# Varying a minibinder against a SnoaL-like protein

The target was a SnoaL-like domain-containing protein.

Target sequence: MNTRDVVNRYYELANRGEWNAWTDLFAEDQVMQEQLAGRVEGRETLRSMMAGFPDMYAEFHNVPQHVVVDGEQAAVVSRITARTHGGDTITAEVANYFRIVDGRIRYMANFHDTAPFAVLSGA

Starting binder: SMYIELEKMLDKLLPVVMEAIENNLVTYKYLYNEFEKVFKEYLDVVKEFKHEIANELKKKLSKKIKDYPDDEKLRILYLAKMAANGLVRKYT

Predicted complex (target, then binder):
Amino acid sequence: MNTRDVVNRYYELANRGEWNAWTDLFAEDQVMQEQLAGRVEGRETLRSMMAGFPDMYAEFHNVPQHVVVDGEQAAVVSRITARTHGGDTITAEVANYFRIVDGRIRYMANFHDTAPFAVLSGA
Amino acid sequence: SMYIELEKMLDKLLPVVMEAIENNLVTYKYLYNEFEKVFKEYLDVVKEFKHEIANELKKKLSKKIKDYPDDEKLRILYLAKMAANGLVRKYT
């Protein structure tokens, strides 16, 4: 898969909640700088972490708004809309940078405002 | 009884998080690996309280870090809950 295909698949699988297949998009030795979780090294660590994602949210969508692809790099601005199991809603604009190597995500960085997510800290 | 054992398990998990904070090691991988050592000692508790452990840990941890900055509290609680749930899934 080329860079654009990998990036499109990233959002498609995330929006379907297919986190095992989503994780398979990453290189074995991937590095992710995640806004909430911090640094996540390795695909299997990421797989373990994402298996718990449905426990955090009752509903989660991350819809791309703007996509820029240049060679093996991509930048995407997207909008998260999510709902907690307690019924609170979360919306945030997100910027992601991707580096694709050999058809897999070798590195990504995820940036967004954390204030909308403060409800995850509460009772 | 099992409620007493749950409290003992939580009392061993909480210091893991506080140590990670002190040493700037609050990552999913570190918490998962250190929590696993405790989970292996309390497998009967894990199976009995699989739906409660992460939230009970969150409650105790929230009290310990209540005066921390909001973004720091969010990250710590988020990671602790995810690591605990990951281990519940592994051992149940």
């Amino acid at each position: 898969m080329n860079t654009r295909d990998v990036v499109n698949r990233y959002y498609e699988l995330a929006n379907r909640g297919e986190w095992n297949a989503w994780t398979d998009l990453f290189a074995e030795d991937q590095v992710m700088q995640e806004q909430l979780a911090g640094r996540v090294e390795g695909r299997e660590t990421l797989r373990s972490m994402m298996a718990g994602f449905p426990d955090m949210y009752a509903e989660f969508h991350n819809v791309p708004q703007h996509v820029v692809v240049d060679g093996e790099q991509a930048a995407v601005v997207s909008r998260i809309t999510a709902r907690t199991h307690g019924g609170d809603t979360i919306t945030a604009e997100v910027a992601n940078y991707f580096r694709i190597v050999d058809g897999r995500i070798r590195y990504m960085a995820n940036f967004h405002d954390t204030a909308p997510f403060a409800v995850l800290s509460g009772a | 009884s099992m409620y007493i054992e749950l409290e003992k398990m939580l009392d061993k998990l909480l210091p893991v998080v506080m140590e990670a904070i002190e040493n700037n090691l609050v990552t999913y991988k570190y918490l998962y690996n250190e929590f696993e050592k405790v989970f292996k000692e309390y497998l009967d508790v894990v199976k009995e309280f699989k739906h409660e452990i992460a939230n009970e840990l969150k409650k105790k941890l929230s009290k310990k870090i209540k005066d921390y900055p909001d973004d720091e509290k969010l990250r710590i609680l988020y990671l602790a809950k995810m690591a605990a749930n990951g281990l519940v899934r592994k051992y149940t």

The structures and binding changes described here were all predicted by computer, not measured in the lab.

## Binder residues facing the target's Ser48 to Asp55

The first step put phenylalanine in place of the binder's Tyr28, on helix 2, and glutamate in place of Gly86, on helix 5. The pair was computed to be strongly unfavorable. Tyr28 had rested against the target's Thr45, Ser48 and Met49, hydrogen bonding to the side chain and backbone of Ser48. Phenylalanine, which lacks the hydroxyl, lost those bonds and the Thr45 contact, while Glu86 only grazed the target's Ser48, Ala51 and Gly52. Either the missing hydroxyl or the added charge could have been responsible.

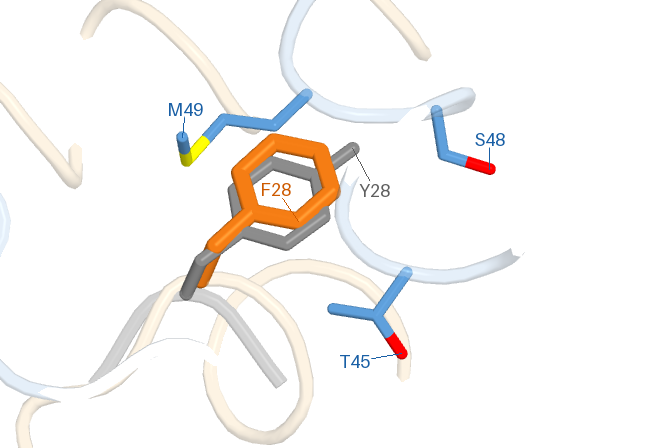
Phenylalanine in place of Tyr28 near Thr45, Ser48 and Met49, with the old side chain gray, the new one orange and target residues blue. Throughout, dashed lines are the polar contacts of just the one model drawn; the text goes by what most predictions agree on, which may be fewer bonds.

Proline in place of Arg89, on helix 5 of the starting binder, was predicted to be highly unfavorable. The arginine had formed a salt bridge with the target's Asp55, leaned on Ala51 and hydrogen bonded to its backbone. The variant could not be placed reliably on the target. Proline offers no charge and tends to break helices, so it may have disturbed both the contacts and the backbone supporting them.

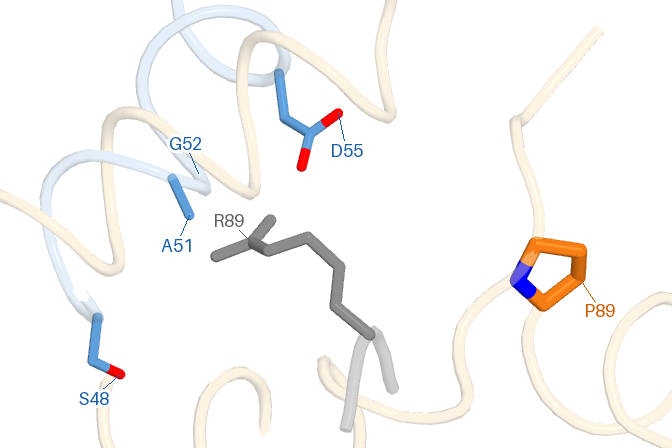
Proline in place of Arg89, overlaid on the earlier pose near target residues Ala51 and Asp55.

## Helix 5 near the target's Leu36 and Ser121

Next came glutamate in place of Arg75 and arginine in place of Tyr78, a combination computed to be very unfavorable. Tyr78 had lain against a hydrophobic patch formed by the target's Leu36, Ala37, Met56 and Leu120, whereas Arg75 had only brushed Leu36. No dependable arrangement of the complex emerged. A charged group probably suited that patch poorly, though the charge reversal at position 75 may also have mattered.

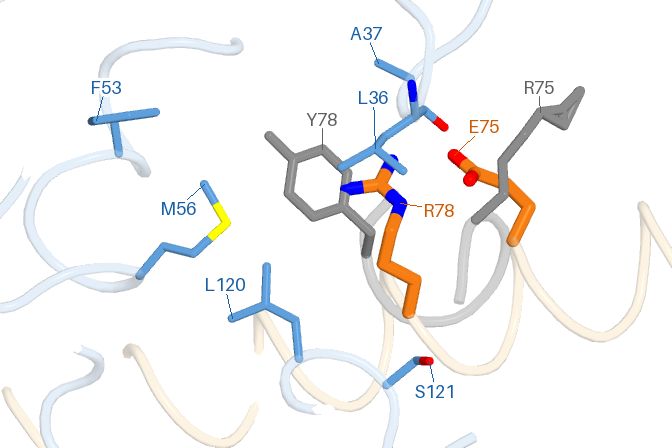
Arginine in place of Tyr78 and glutamate in place of Arg75, near target residues Leu36, Ala37, Met56 and Leu120.

With tyrosine in place of Arg75 and histidine in place of Tyr78, the prediction was again strongly unfavorable. Tyr75 settled against the target's Leu36 and Gly38, but His78 retained only Leu36 from the old patch. The binder's Lys58 and Leu74 also lost their hold on the target's Leu120. The smaller, more polar ring may have covered too little hydrophobic surface, although its effect was not separated from the loss of Arg75.

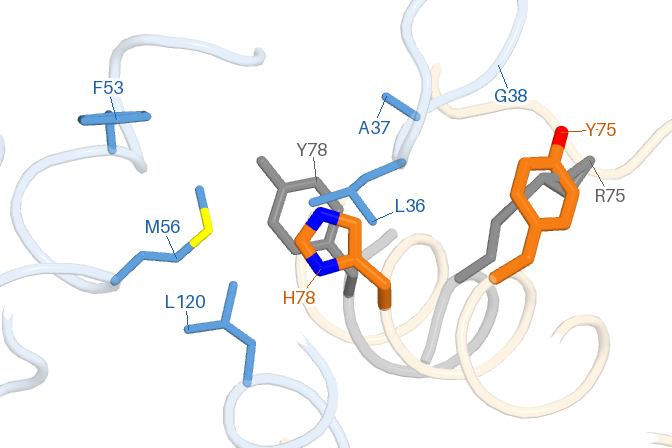
Histidine in place of Tyr78 and tyrosine in place of Arg75, near target residues Leu36, Gly38, Met56 and Leu120.

Threonine in place of Lys73, together with leucine in place of Tyr78, was computed to be unfavorable by a wide margin. Lys73 had made only glancing contact with the target's Ser121, and the variant's position was uncertain. If position 78 was the cause, hydrophobic character alone was not enough there, and the breadth of an aromatic ring mattered too.

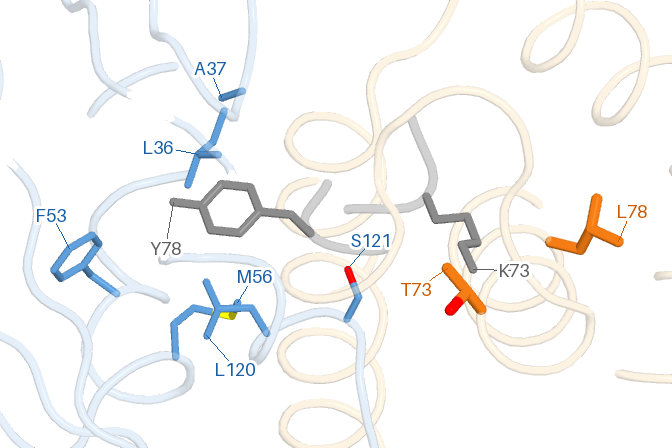
Leucine in place of Tyr78 and threonine in place of Lys73, overlaid on the earlier pose near target residues Leu36, Met56 and Ser121.

Glutamate in place of Asp70 and tyrosine in place of Leu74 were computed to be about neutral. Neither acidic residue had a lasting contact with the target. Leu74 had touched the target's Leu36, Phe117 and Leu120, while Tyr74 lay against Ala118, Ser121 and Ala123, with a backbone hydrogen bond to Ser121.

Elsewhere, the binder's Arg75 gained hydrogen bonds to the target backbone at Gln35 and Leu36, while binder residues Lys58, Leu77 and Lys81 lost contacts. The gains and losses may have canceled out, and the starting design remained the running best.

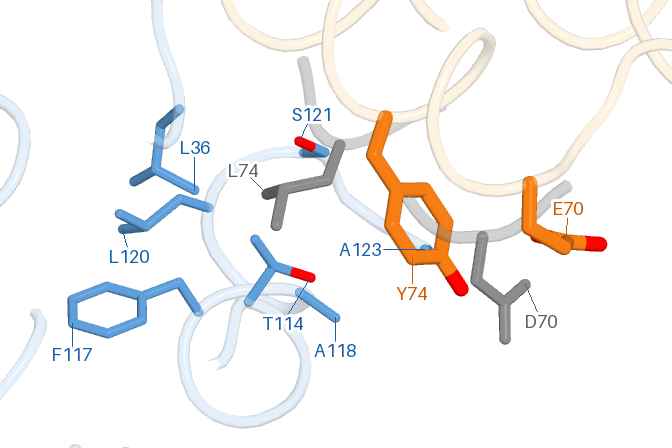
Tyrosine in place of Leu74 and glutamate in place of Asp70, near target residues Leu36, Phe117, Ala118 and Ser121.

On its own, valine in place of Arg75 was predicted to be strongly unfavorable. Both side chains merely skimmed the target's Leu36, and the shifts elsewhere, such as the binder's Leu74 trading the target's Leu120 for Thr114, did not explain so large an effect. Arginine's charge or its preference for helices may have counted, which would also fit the earlier results with glutamate and tyrosine here.

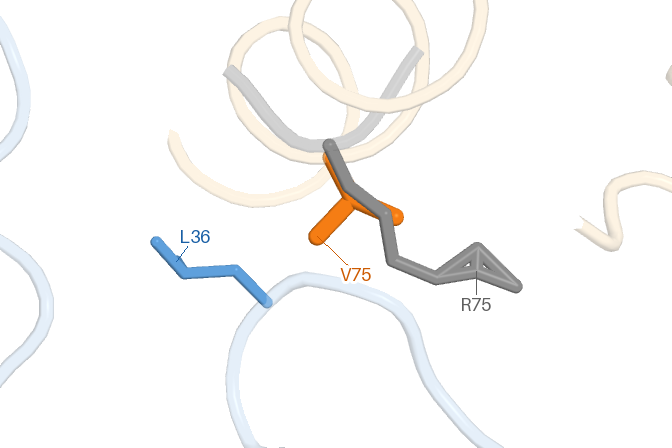
Valine in place of Arg75, beside the target's Leu36.

The following step put leucine in place of Asp71 and serine in place of Lys73, with a highly unfavorable computed result. The original residues had sat at the fringe of the interface, just reaching the target's Thr114 and Ser121, respectively. The variant had no trustworthy placement, and such faint contacts offered little explanation.

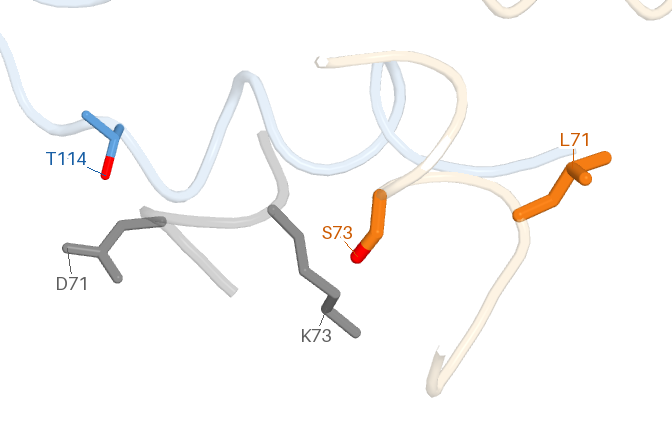
Serine in place of Lys73 and leucine in place of Asp71, overlaid on the earlier pose near the target's Thr114.

Leucine in place of Asp71 was then paired with valine in place of Leu77. This too was computed to be very unfavorable, with the complex left uncertain. Leu77 had rested on the target's Ser121, which the shorter valine might struggle to reach. The mutation shared with the previous step cast suspicion on losing Asp71, perhaps because aspartate can stabilize the start of a helix, but it was never tested alone.

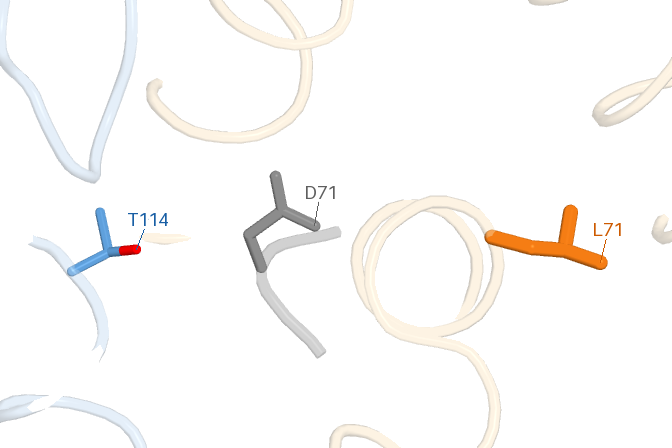
Leucine in place of Asp71, overlaid on the earlier pose near the target's Thr114.

## Helix 5 around the target's Met56 and Leu120

Tryptophan in place of Tyr78, with threonine in place of Asn85, made essentially no difference to predicted binding and was not carried forward. Trp78 kept the target's Leu36, Ala37 and Met56 and exchanged Leu120 for Met49. Thr85 preserved the contact with the target's Asp55 and added Gly52. This tolerance supported the idea that position 78 suited a large aromatic side chain.

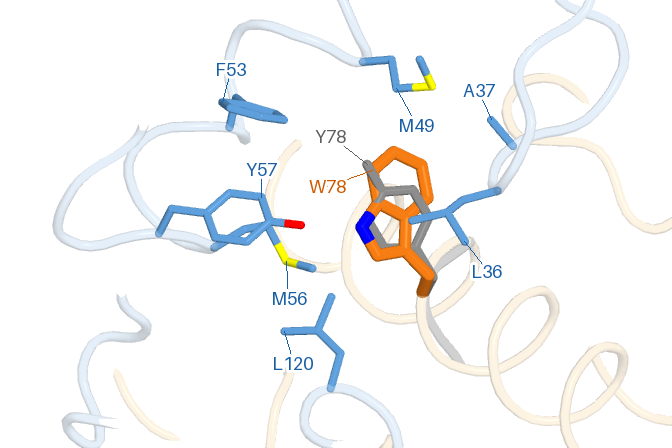
Tryptophan in place of Tyr78, among target residues Leu36, Ala37, Met49, Met56 and Leu120.

Arginine in place of Lys81 and lysine in place of Arg89 were computed to be favorable, and this variant became the running best. Arg81 still lay on the target's Met56 and now hydrogen bonded to the backbone of Leu120, a residue that the binder's Lys58 and Leu74 let go. Lys89 kept the salt bridge to the target's Asp55 and the packing against Ala51, though not the hydrogen bond. Arginine's longer reach at position 81 was a plausible source of the gain, but neither mutation was tried separately.

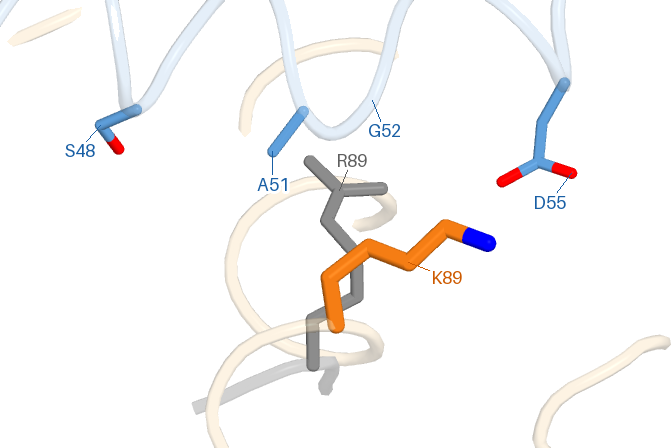
Lysine in place of Arg89, near target residues Ala51, Gly52 and Asp55.

On this new background, asparagine in place of Met82 was predicted to be strongly unfavorable. Methionine had nestled among the target's Met49, Phe53 and Met56, whereas asparagine scarcely reached Met49 and Met56. A short, polar side chain probably left this hydrophobic surface poorly filled, with few partners for its amide group.

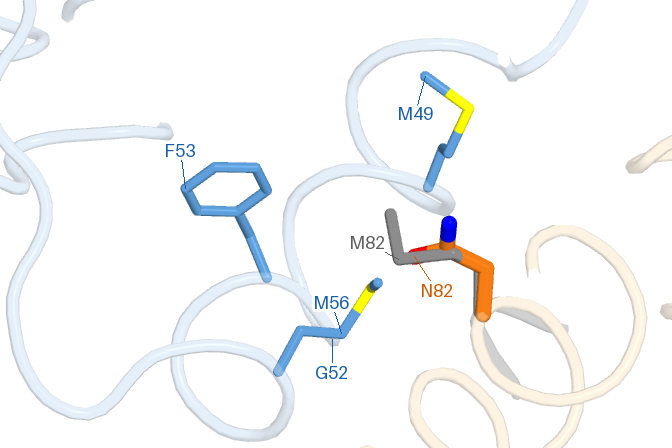
Asparagine in place of Met82, facing target residues Met49, Phe53 and Met56.

The computed effect of tyrosine in place of Leu79 was also highly unfavorable. Leucine had sat against the target's Ala37, in a loop, and the variant could not be positioned with confidence. There may have been too little room for a long, rigid ring so close to the target.

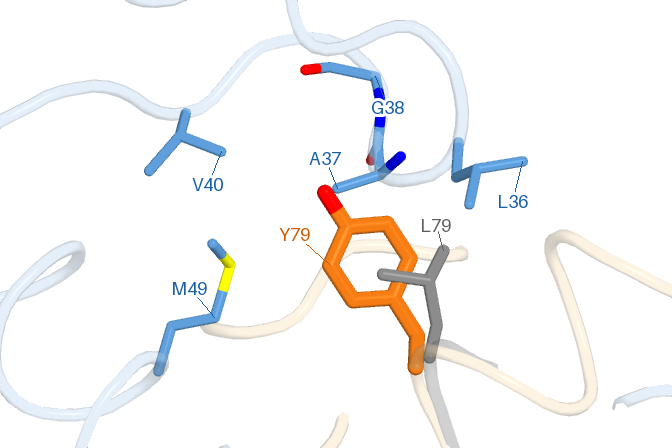
Tyrosine in place of Leu79, near target residues Leu36, Ala37 and Gly38.

Isoleucine in place of Leu77 was computed to be favorable and joined the running best. Both isomers touched the target's Ser121. The binder's Lys58 now reached Ser121 as well, while its Lys89 stopped packing against the target's Ala51. Moving the side chain's branch point may have adjusted the local fit, but the contacts gave no clear reason for the gain.

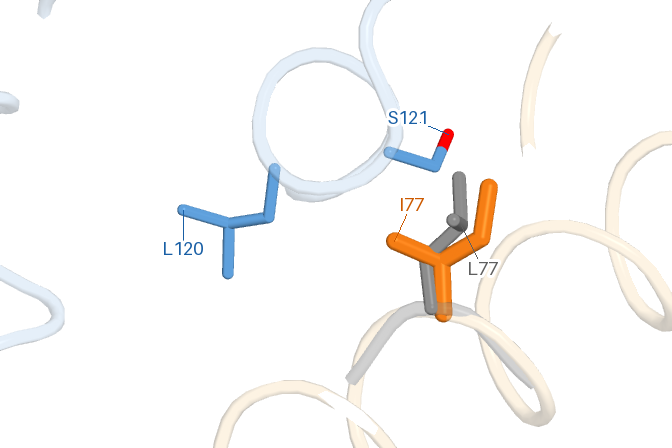
Isoleucine in place of Leu77, beside target residues Leu120 and Ser121.

Phenylalanine in place of Tyr78 and serine in place of Arg81 came out as unfavorable in the prediction. Phe78 touched the same target residues as tyrosine had. Ser81 still met the target's Met56 but lost the hydrogen bond to Leu120, while the binder's Lys58 and Ser62 gained bonds to the target backbone at Leu120 and Ser121. Losing arginine's reach was a reasonable explanation, though the missing tyrosine hydroxyl could not be ruled out.

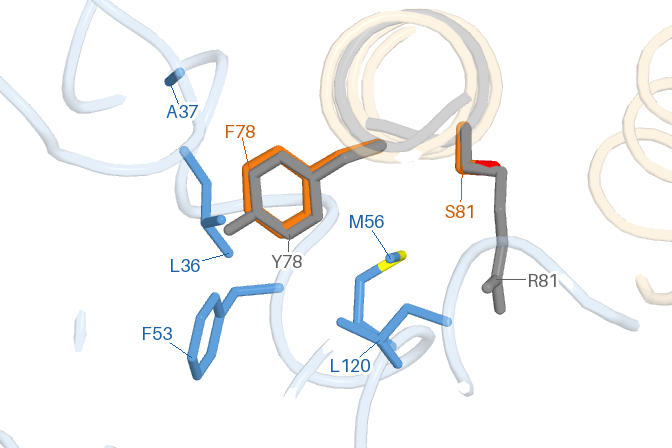
Phenylalanine in place of Tyr78 and serine in place of Arg81, near target residues Leu36, Met56 and Leu120.

## Helices 2 and 5 along the target's Ser48 and Gly52

Phenylalanine in place of Tyr32 and serine in place of Gly86 were computed to be favorable, and both entered the running best. Position 32, on helix 2, only grazed the target's Ser48 with either ring. Gly86 had hardly touched the target's Ser48 and Gly52, but serine hydrogen bonded to the backbone of both. A small hydroxyl-bearing side chain may have fitted where the glutamate of the first step did not, although Phe32 could have contributed too.

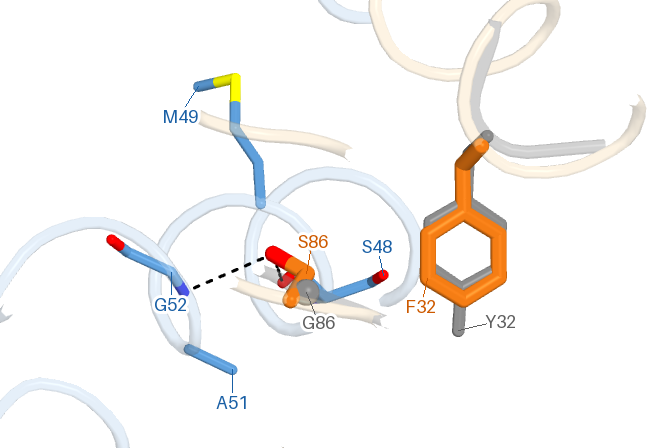
Serine in place of Gly86 and phenylalanine in place of Tyr32, near target residues Ser48 and Gly52.

Arginine in place of Tyr28, combined with phenylalanine in place of Leu79, gave a very unfavorable prediction. In the running best, Tyr28 had hydrogen bonded to the target's Ser48 and to the backbone of Met49, and Leu79 still met Ala37. No reliable model of the variant's contacts emerged. Both mutations were suspect, since earlier variants that removed Tyr28 or put a ring at position 79 had also fared badly.

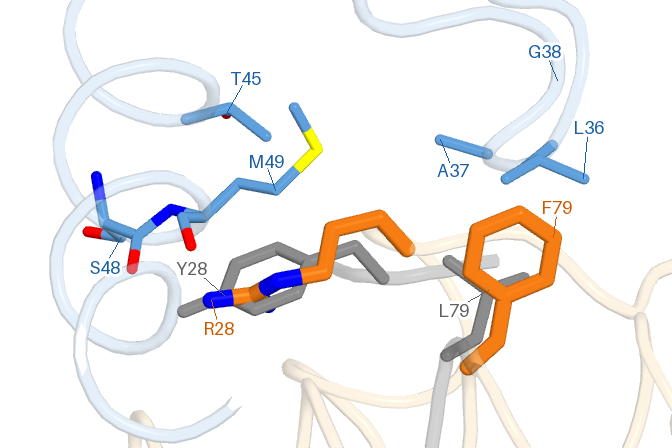
Arginine in place of Tyr28 and phenylalanine in place of Leu79, near target residues Ala37, Ser48 and Met49.

Another step put leucine in place of Tyr28 and methionine in place of Lys29, and was computed to be strongly unfavorable. Leu28 touched only the target's Met49 and made none of tyrosine's hydrogen bonds. Met29 pressed against the target's Thr45, which lysine had only brushed, while the binder's Tyr78 lost contact with Ala37. The added packing apparently could not replace what the tyrosine ring and hydroxyl had supplied.

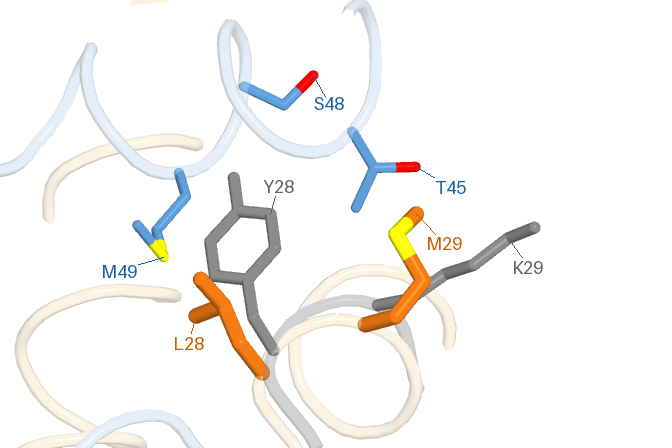
Leucine in place of Tyr28 and methionine in place of Lys29, near target residues Thr45, Ser48 and Met49.

Leucine in place of Ile77 and threonine in place of Asn85 were predicted to be unfavorable. Leu77 kept the contact with the target's Ser121. Thr85 stayed against the target's Gly52 and Asp55 but lacked asparagine's hydrogen bond to the Gly52 backbone. The binder's Arg81 also lost its bond to Leu120, and its Met82 no longer rested on Gly52. Because Thr85 had appeared earlier in a neutral pair, undoing the favorable isoleucine may have accounted for some or all of the decline.

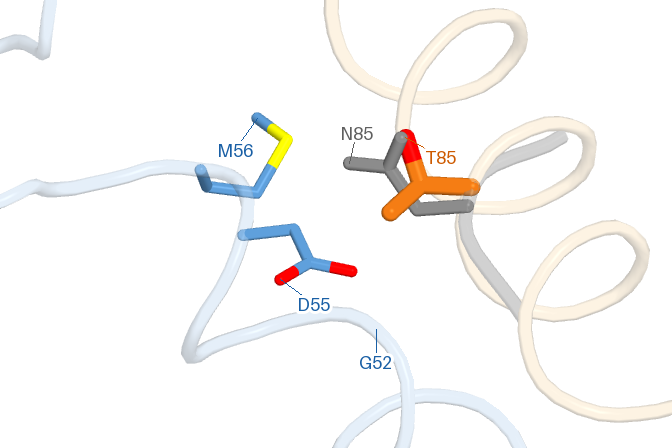
Threonine in place of Asn85, near target residues Gly52, Asp55 and Met56.

## The whole interface

The best design overall carried phenylalanine in place of Tyr32, isoleucine in place of Leu77, arginine in place of Lys81, serine in place of Gly86 and lysine in place of Arg89. Its binding was computed to be far more favorable than that of the starting design, and its interface was predicted with confidence.

Final binder: SMYIELEKMLDKLLPVVMEAIENNLVTYKYLFNEFEKVFKEYLDVVKEFKHEIANELKKKLSKKIKDYPDDEKLRIIYLARMAANSLVKKYT

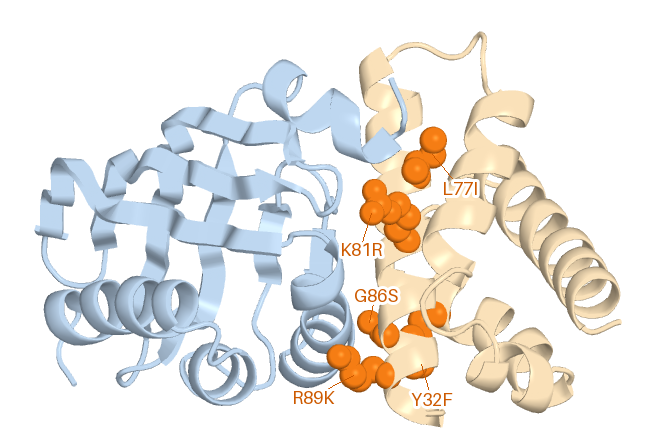
The final complex, with the target pale blue, the binder pale orange and the side chains that differ from the start as orange spheres.

Against this target, the predictions favored a hydrophobic face on the binder's helix 5. That meant a large aromatic at position 78 for the target's Leu36, Ala37, Met56 and Leu120, and methionine at 82 for its Met49, Phe53 and Met56. Around them sat leucine at 79, isoleucine at 77 and leucine at 74, where tyrosine was also tolerated in a paired mutation.

They also favored side chains able to hydrogen bond to the target's backbone: tyrosine at 28 for Ser48 and Met49, arginine at 81 for Leu120, asparagine at 85 for Gly52, and serine at 86 for Ser48 and Gly52. These preferences came from paired mutations and were therefore less certain individually.

The clearest things to avoid in the binder were proline at 89, a short polar residue at 82, a bulky ring at 79 and valine at 75. Every variant that replaced Tyr28, Asp71, Lys73 or Arg75 was computed to be strongly unfavorable. Of those, only Tyr28 had substantial contact with the target, so the predictions favored keeping the charged residues at the rim as well.